# Designing a minibinder against a bacterial nucleoside hydrolase domain protein

Our target is a bacterial protein containing an inosine/uridine-preferring nucleoside hydrolase domain. The site we are looking at is built from loops and parts of helices and strands, and it mixes acidic and other polar side chains with tyrosine and histidine rings.

Here is the target sequence: MIIDSDANNELDDQHAIAYALFNGDLFDVEGITVNKTHSGGDIDEQYAEAVRVVKLCNLFPQMPVYKGANGNYSDIIEHIDEDNFDGADAVNFIIERAKAEVGSKLLIVPIGKLTNIALAIKKDPSIIPMIRVLWLGTNYPDKGEYNFDNDIAAVNAVLDSKVEFEIAVVGYESSTGTASVQASTKEIRELMPGKGPHITNPVEGRHGGEFSCFGDYSINLFENTKNTHRALYDMAAVTIVKNPSWAIPDTIGAPKFVDDHWVKRPNNTRKIIIWDNFKQKNIMDDFYKTMNDYKLAE

And here is our starting design, a helical minibinder of 74 residues: SQEERDYRDFERRIEAFAAEAEARIQNDPSFTLDQLGAALHAFRGRFEGQLTEDMSFLFYDYVAALVAAFYEAR

The two are predicted to dock like this:
């Protein structure tokens, strides 16, 4: 598994990364790639936050983190043959690991914009049968969504490829999408103190302060939000890899986003899976159980 | 610039919308998340073809705040 993250954007990426790393008996996380989205600063800041989370999970430096795209797909593809194109480190890592897989596909879980994945497919189309992509994004069948809007051209590039592609829908205002997987700051203050491995050298947080475990950093992240509740969108998307019964899949002909709307293509032989109807209680119960009973890969 | 004036006009309008929606969340127990969603889609639809990137991301900030307020109130 590779997690592709805009880690410094808000607080949900950090929880998805920690959840994945703390299920180390189930997930073989091979590395983390980062991308830049509208908020959270440039690619160096995204990289720094991902490294902070890896340190707090007590997996530094053995868990690699690679800088990906700072810009967007359409601007980068003109430079894809250059050694130092925007996102080269992350893109080359994805290609390398896809080709190194034996007997199964490499799972990639993008929780930011799709730019790095679209670039990897463009640079080396031979990886298409070697990867599976589960993306957190879209309000499908409605337009918009943060990750989607950050690079729409990348979304269409992945949709038009033959890559095995699954979408965990966000549905900001729905009772069913990953947006429904809400945690309160009060709940986090109660359940997260001291959770996860304790590290010897404290890590400075993105909001200041020093932290020796992920649980205490989780509280700091929630306390620095304006809202009393925050969805753990990205963590919810990772949970269906662990247990696919925690959402409902729908296999559809791959749609296309044209102008300002989704065009459904039910007769398209290119199929994708849409995941919706997330089981909020089961997911949140497993998140807190994982924080209590964490297992790191050996 | 016209872009700055358009953004500030959008900001004022979404602030007014959000205040009204929050009042419904607090004062009308029959107001549902699906109804909030429909109101948010209708608001965004008034600006179709005029939304800049900055307006869209501001809209997402207000969506997150209103949904959080809904879950807090229910």
């Amino acid at each position: 598994m590779i997690i592709d993250s805009d880690a410094n954007n808000e607080l949900d990426d950090q929880h998805a990364i920690a959840y994945a790393l703390f299920n180390g008996d189930l997930f073989d996380v091979e590395g983390i790639t980062v991308n830049k989205t509208h908020s959270g600063g440039d690619i160096d800041e995204q990289y720094a936050e991902a490294v902070r989370v890896v340190k707090l999970c007590n997996l530094f430096p053995q868990m690699p983190v690679y800088k990906g795209a700072n810009g967007n797909y359409s601007d980068i593809i003109e430079h894809i043959d250059e050694d130092n194109f925007d996102g080269a480190d992350a893109v080359n890592f994805i290609i390398e690991r896809a080709k190194a897989e034996v007997g199964s596909k490499l799972l990639i879980v993008p929780i930011g914009k799709l730019t790095n994945i679209a670039l990897a497919i463009k640079k080396d189309p031979s990886i298409i049968p070697m990867i599976r992509v589960l993306w957190l994004g879209t309000n499908y069948p409605d337009k918009g969504e943060y990750n989607f809007d950050n690079d729409i051209a990348a979304v269409n590039a992945v949709l038009d490829s033959k890559v095995e592609f699954e979408i965990a829908v966000v549905g900001y205002e729905s009772s069913t999408g990953t947006a429904s997987v809400q945690a309160s700051t009060k709940e986090i203050r109660e359940l997260m103190p001291g959770k996860g491995p304790h590290i010897t050298n404290p890590v400075e947080g993105r909001h200041g302060g020093e932290f020796s475990c992920f649980g205490d950093y989780s509280i700091n992240l929630f306390e620095n939000t304006k809202n009393t509740h925050r969805a753990l969108y990205d963590m919810a998307a990772v949970t269906i890899v662990k247990n696919p019964s925690w959402a409902i899949p729908d296999t559809i002909g791959a749609p296309k986003f044209v102008d300002d709307h989704w065009v459904k293509r039910p007769n398209n032989t290119r199929k994708i899976i849409i995941w919706d109807n997330f089981k909020q209680k089961n997911i949140m119960d497993d998140f807190y159980k994982t924080m209590n009973d964490y297992k790191l890969a050996e | 610039s016209q872009e700055e004036r358009d953004y500030r006009d959008f900001e004022r309008r979404i602030e007014a919308f959000a205040a009204e929606a929050e009042a419904r969340i607090q004062n009308d127990p029959s107001f549902t998340l699906d109804q909030l969603g429909a109101a948010l889609h209708a608001f965004r639809g008034r600006f179709e073809g005029q939304l800049t990137e900055d307006m869209s991301f501001l809209f997402y900030d207000y969506v997150a705040a209103l949904v959080a307020a809904f879950y807090e109130a229910r």

The binder meets the target mainly through its third helix, with help from its second. Every structure and every effect on binding here is computed, and none has been tested at the bench. At each step we compare a variant with the best design so far, which I call the reference.

Step 1. If we change valine 67 to isoleucine, predicted binding weakens sharply. The valine, on helix 3, only grazes the target's Tyr172 and Gln182, and with isoleucine the binder cannot be placed reliably. Perhaps the extra methyl group fits poorly, though such light contacts hardly explain so large a loss. We keep valine.

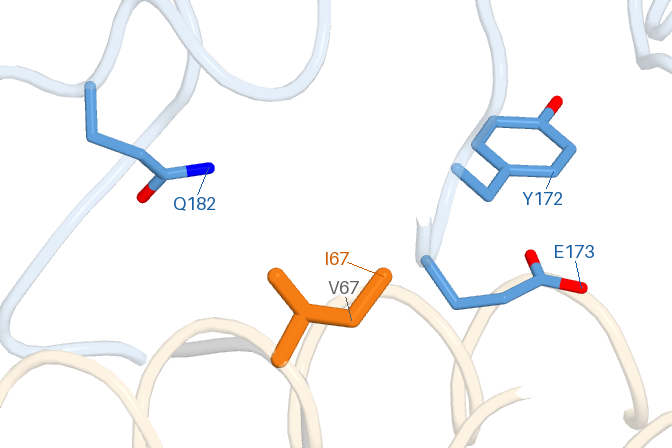
Valine 67 (gray) to isoleucine (orange), with the variant overlaid on the earlier pose and the target's Tyr172, Glu173 and Gln182 in blue. Each close-up shows one of several predicted models, with close polar atoms joined by dashes; the description keeps to bonds found in a majority of the models.

Step 2. Following the change of glutamate 53 to arginine, the complex shows greatly improved predicted binding. On helix 3, the glutamate merely brushes the target's His38, whereas arginine hydrogen-bonds to the target's Asn150. A long, positive hydrogen-bond donor probably suits this acidic neighborhood better than another carboxylate. This variant becomes the reference.

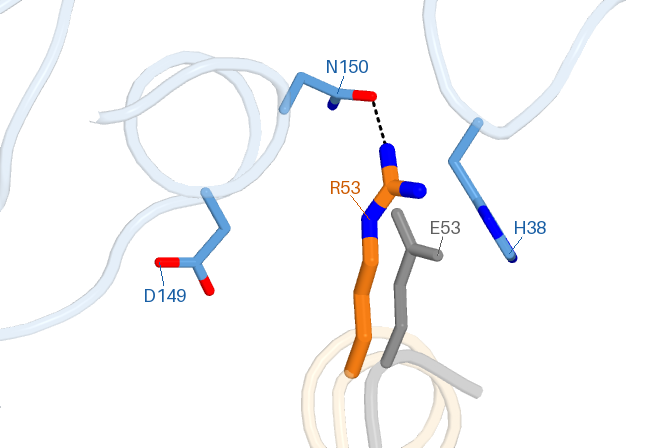
Glutamate 53 to arginine, beside the target's His38, Asp149 and Asn150.

Step 3. Switching alanine 68 to aspartate leaves us with a much weaker predicted binder. The alanine, on helix 3, rests against the target's Asn227 and His229. Aspartate keeps both contacts, adding a hydrogen bond to Asn227 and a salt bridge to the target's Arg230. These look favorable and do not explain the loss. The reference stands.

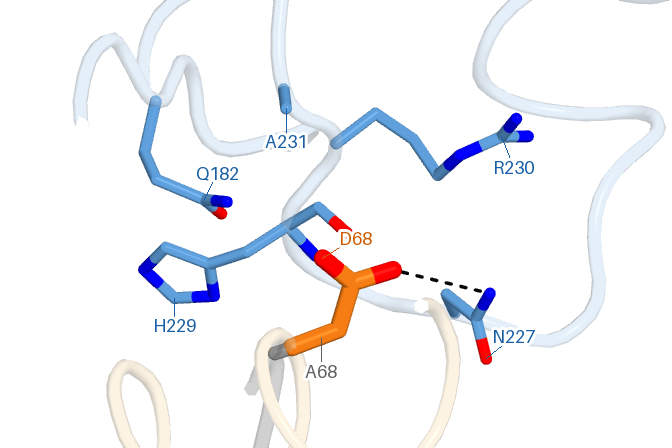
Alanine 68 to aspartate, among the target's Gln182, Asn227, His229 and Arg230.

Step 4. In the valine 63 to arginine variant, modelled recognition of the target is about the same. This helix 3 position still leans on the target's Tyr172, and gains a salt bridge to its Glu173 and a hydrogen bond to its Gly144 backbone. But the binder's Tyr60 loses its hydrogen bond to the target's Glu145 backbone and its contact with Tyr172, while the binder's Tyr71 leaves the target's His229. Gains and losses plausibly cancel, and valine stays.

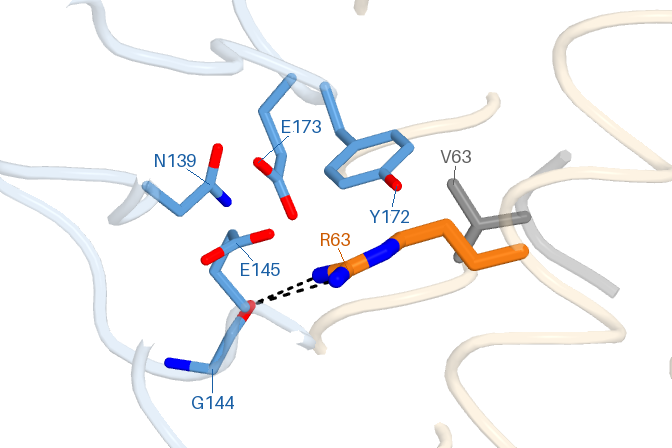
Valine 63 to arginine, near the target's Gly144, Glu145, Tyr172 and Glu173.

Step 5. Upon changing phenylalanine 57 to asparagine and valine 63 to methionine, the complex is predicted to form far less readily. In the reference, Phe57 on helix 3 nestles against the target's His38, Tyr146 and Asp149, and Val63 meets the target's Tyr172. The variant has no dependable binding arrangement. Losing the ring may matter, but we cannot separate the two changes, and we keep neither.

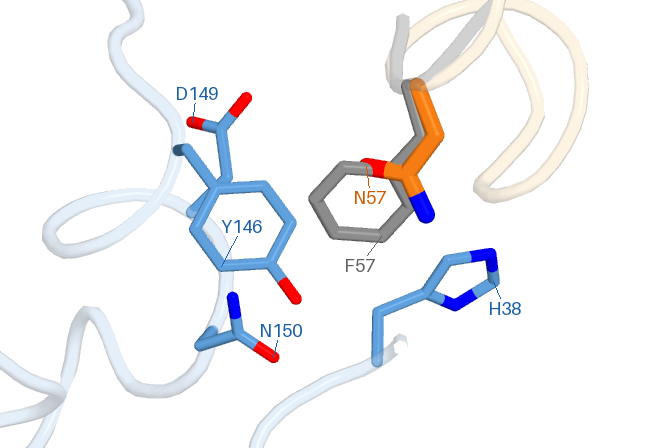
Phenylalanine 57 to asparagine, overlaid on the earlier pose with the target's His38, Tyr146, Asp149 and Asn150.

Step 6. If we change phenylalanine 57 to arginine, binding is expected to weaken greatly. You might imagine arginine pairing with the target's Asp149, but no convincing complex emerges. A flexible, charged chain apparently cannot replace a ring lying against the target's His38 and Tyr146. Phenylalanine stays.

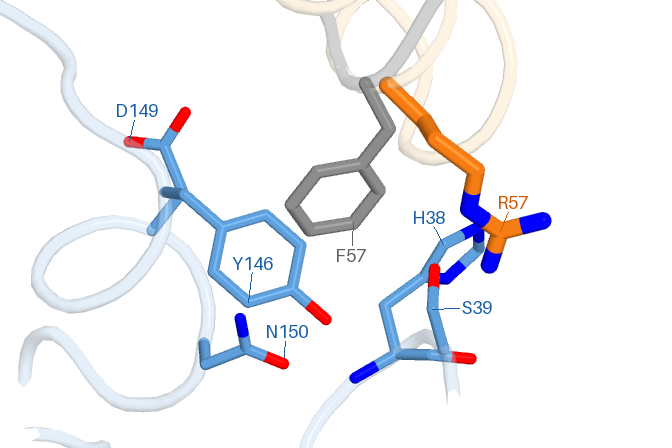
Phenylalanine 57 to arginine, superimposed on the earlier pose near the target's His38, Ser39, Tyr146 and Asp149.

Step 7. Following the changes of glycine 37 to histidine and phenylalanine 57 to serine, the complex shows severely impaired computed binding. The glycine, on helix 2, only skims the target's Glu173, and the variant's position on the target is uncertain. Serine is probably too small to cover the surface under the ring, although histidine's added bulk could also contribute. Neither change goes forward.

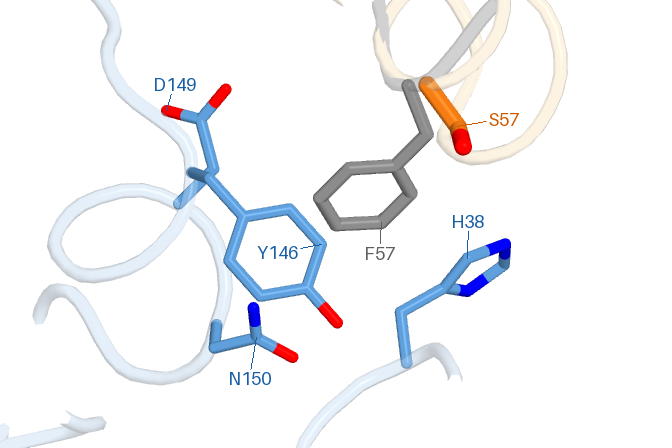
Phenylalanine 57 to serine, placed on the earlier pose beside the target's His38, Tyr146, Asp149 and Asn150.

Step 8. Switching phenylalanine 57 to tyrosine gives a far weaker predicted binder. Tyrosine stays against the target's Tyr146 and hydrogen-bonds to its Asp149, but packing with its His38 disappears and the binder sits differently. The reference arrangement may not accommodate even one added hydroxyl, so we leave the reference as it is.

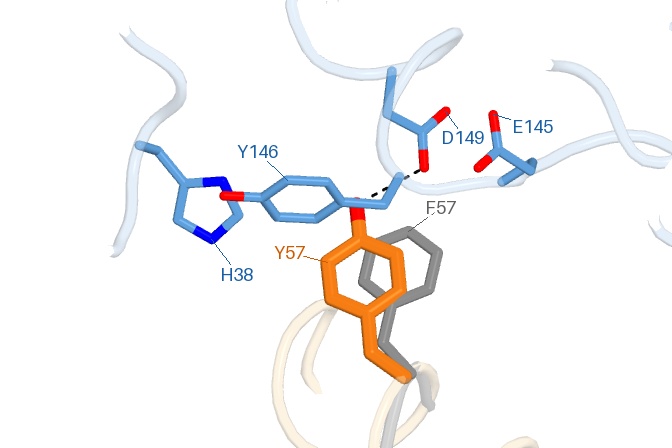
Phenylalanine 57 to tyrosine, with the old binder overlaid on the new pose near the target's His38, Glu145, Tyr146 and Asp149.

Step 9. In the phenylalanine 57 to lysine variant, predicted recognition is much poorer. The ring's contacts with the target's His38, Tyr146 and Asp149 give way to a model too uncertain to interpret. As with arginine, positive charge seems no substitute for a flat, nonpolar face. We set lysine aside.

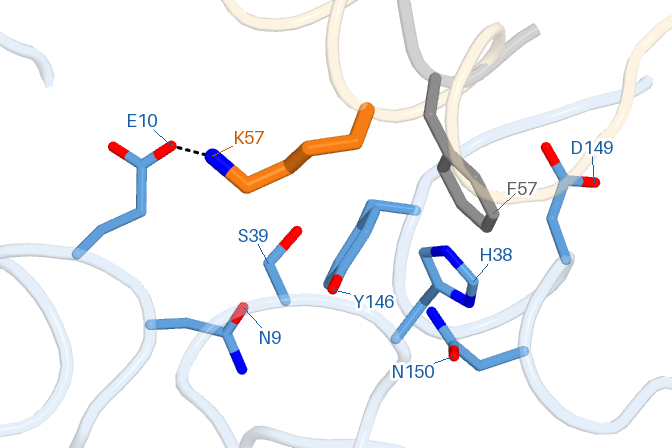
Phenylalanine 57 to lysine, with the target's Glu10, His38, Tyr146 and Asp149.

Step 10. Upon changing arginine 53 to glutamine and alanine 68 to aspartate, the complex is expected to form much less readily. Position 53 trades a hydrogen bond to the target's Asn150 for one to the backbone of its Asp149. Position 68 keeps the target's Asn227 but loses its His229. Both changes make the binder more negative, which might be costly at this site, but their shares are unclear. We take neither.

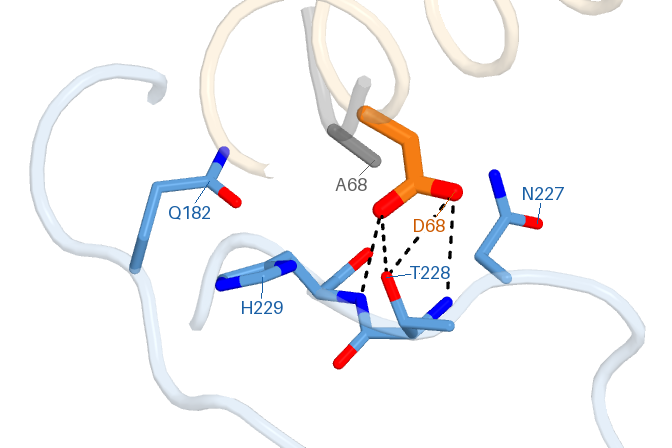
Alanine 68 to aspartate, beside the target's Gln182, Asn227, Thr228 and His229.

Step 11. If we change phenylalanine 57 to leucine, modelled binding falls steeply. Leucine is hydrophobic too, yet the binder finds no trustworthy placement. I infer that the patch formed by the target's His38, Tyr146 and Asp149 needs the ring's shape as well as its nonpolar character. The reference is unchanged.

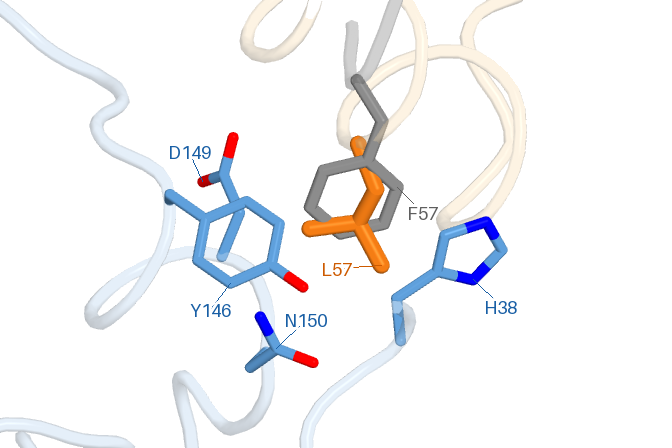
Phenylalanine 57 to leucine, with the target's His38, Tyr146, Asp149 and Asn150.

Step 12. Following the change of tyrosine 71 to arginine, the complex shows badly impaired predicted binding. Near the end of helix 3, the tyrosine lies across Gln182 and His229 on the target's strands. With arginine, the model cannot settle on a bound arrangement, suggesting that the ring helps anchor this end of the helix. We retain tyrosine.

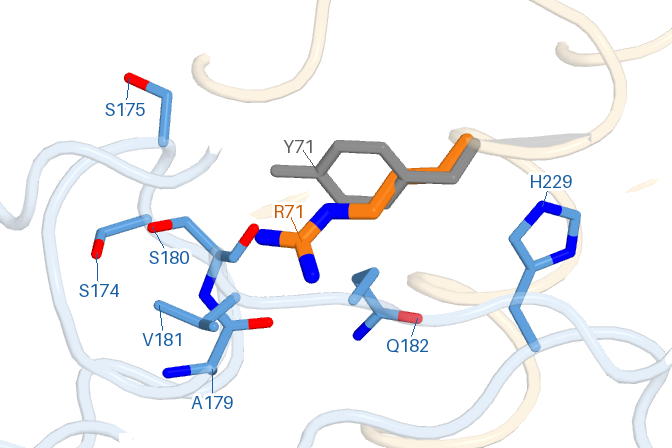
Tyrosine 71 to arginine, overlaid on the earlier pose near the target's Ser174, Ser180, Gln182 and His229.

Step 13. Switching histidine 41 to arginine and serine 56 to leucine leaves us with a stronger predicted binder. On helix 2, a glancing contact with the target's Asp142 gives way to a salt bridge with its Glu173. On helix 3, leucine presses against the target's Asp149, which serine scarcely reaches. Either change or both may help, even though the binder's Arg44 now lies near a like charge, the target's Lys143. Both enter the reference.

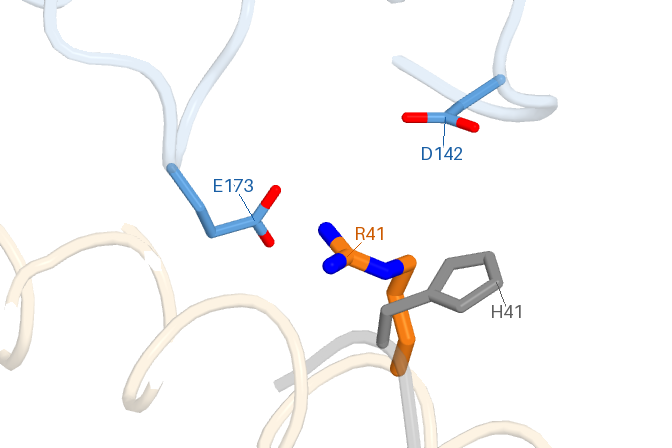
Histidine 41 to arginine, beside the target's Asp142 and Glu173.

Step 14. In the phenylalanine 57 to tyrosine variant of this new reference, computed recognition is far poorer. Tyrosine retains the target's His38 and Tyr146 and hydrogen-bonds to its Asn150, but no longer rests on its Asp149. The binder's Arg53 loses its bond to the Asn150 backbone, and the binder's Tyr60 slips off the target's Gly144. The hydroxyl seems to unsettle its neighbors, and separating the binder's Arg44 from the target's Lys143 does not compensate. We keep phenylalanine.

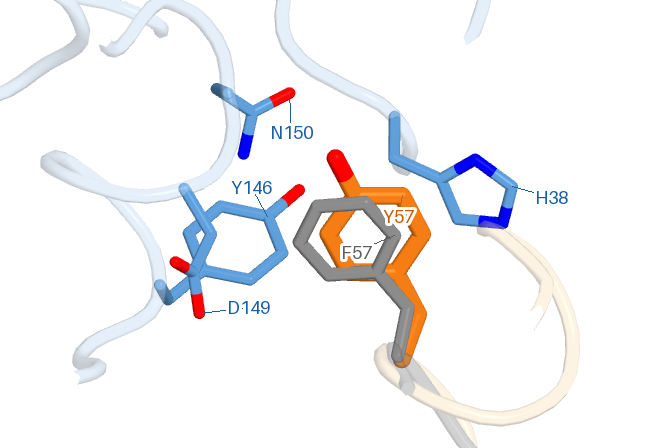
Phenylalanine 57 to tyrosine, among the target's His38, Tyr146, Asp149 and Asn150.

Step 15. Upon changing alanine 68 to aspartate in the current reference, the complex is predicted to form more readily. Aspartate preserves alanine's contacts with the target's Asn227 and His229, hydrogen-bonds to its Gln182, and lies against its Arg230 in a salt bridge. The binder's Val67 and Tyr71 also settle against the target's Tyr172 and Ser180, respectively. Recall the large loss in step 3: the only sequence differences now are Arg41 and Leu56, which may seat the binder so that aspartate fits. This becomes the reference.

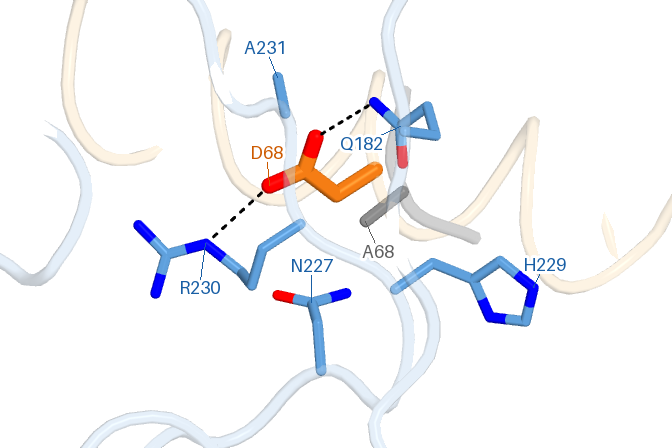
Alanine 68 to aspartate, with the target's Gln182, Asn227, His229 and Arg230.

Step 16. If we change leucine 33 to arginine and aspartate 54 to leucine, predicted binding weakens greatly. On helix 2, Leu33 covers the target's Glu173, Ser174 and Ser175. Arginine keeps the serines and hydrogen-bonds to that loop's backbone, but gives up Glu173. On helix 3, position 54 loses its hydrogen bond to the target's His38, and Val67 leaves the target's Tyr172. The binder's Arg41 and Arg44 gain contacts, including a salt bridge from Arg41 to the target's Asp142, but the losses appear to dominate. We cannot blame either change alone, and we drop both.

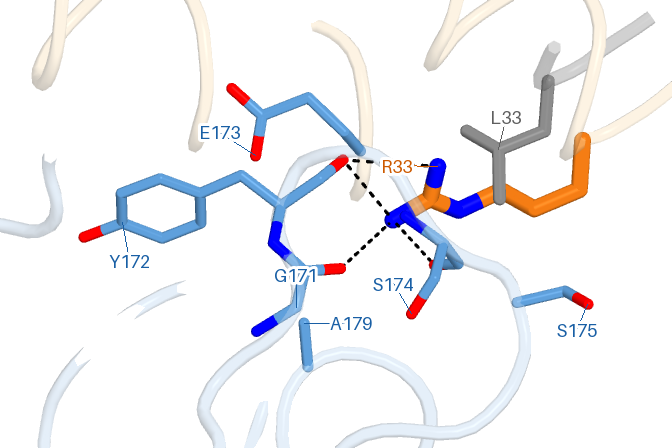
Leucine 33 to arginine, along the target's loop from Gly171 to Ser175.

Our best design is therefore the one from step 15, predicted to bind far better than the start. It carries glutamate 53 to arginine, histidine 41 to arginine, serine 56 to leucine and alanine 68 to aspartate.

Here is its sequence: SQEERDYRDFERRIEAFAAEAEARIQNDPSFTLDQLGAALRAFRGRFEGQLTRDMLFLFYDYVAALVDAFYEAR

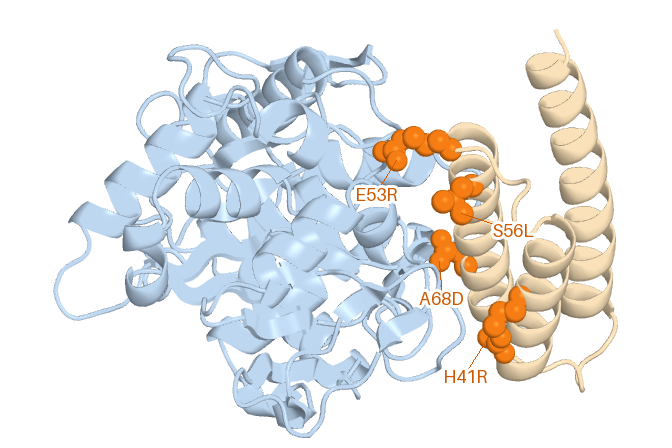
The whole final complex, with the target pale blue, the binder pale orange and side chains that differ from the start as orange spheres.

So what does this target want? The predictions favor a helix presenting aromatic rings. Phe57 has the clearest support, lying against the target's His38, Tyr146, Asp149 and Asn150, with Tyr71 against the target's Ser180 and Gln182. Between them, the binder's Tyr60 packs and hydrogen-bonds extensively, though we never vary it. Beside the target's Tyr172, the models prefer valine to isoleucine at binder position 67, while position 63 accepts valine or arginine.

Around that core, they favor arginine at 53, donating hydrogen bonds to the target's backbone, and the pair of Arg41 and Leu56, facing the target's Glu173 and Asp149. Aspartate at 68, by the target's Arg230, is favored only with that pair present. They argue against replacing Phe57, even with tyrosine or leucine, against arginine at 71, and against combining arginine at 33 with leucine at 54. Above all, the predictions favor polar contacts that leave the existing packing intact, and an extra salt bridge alone is no promise of improvement.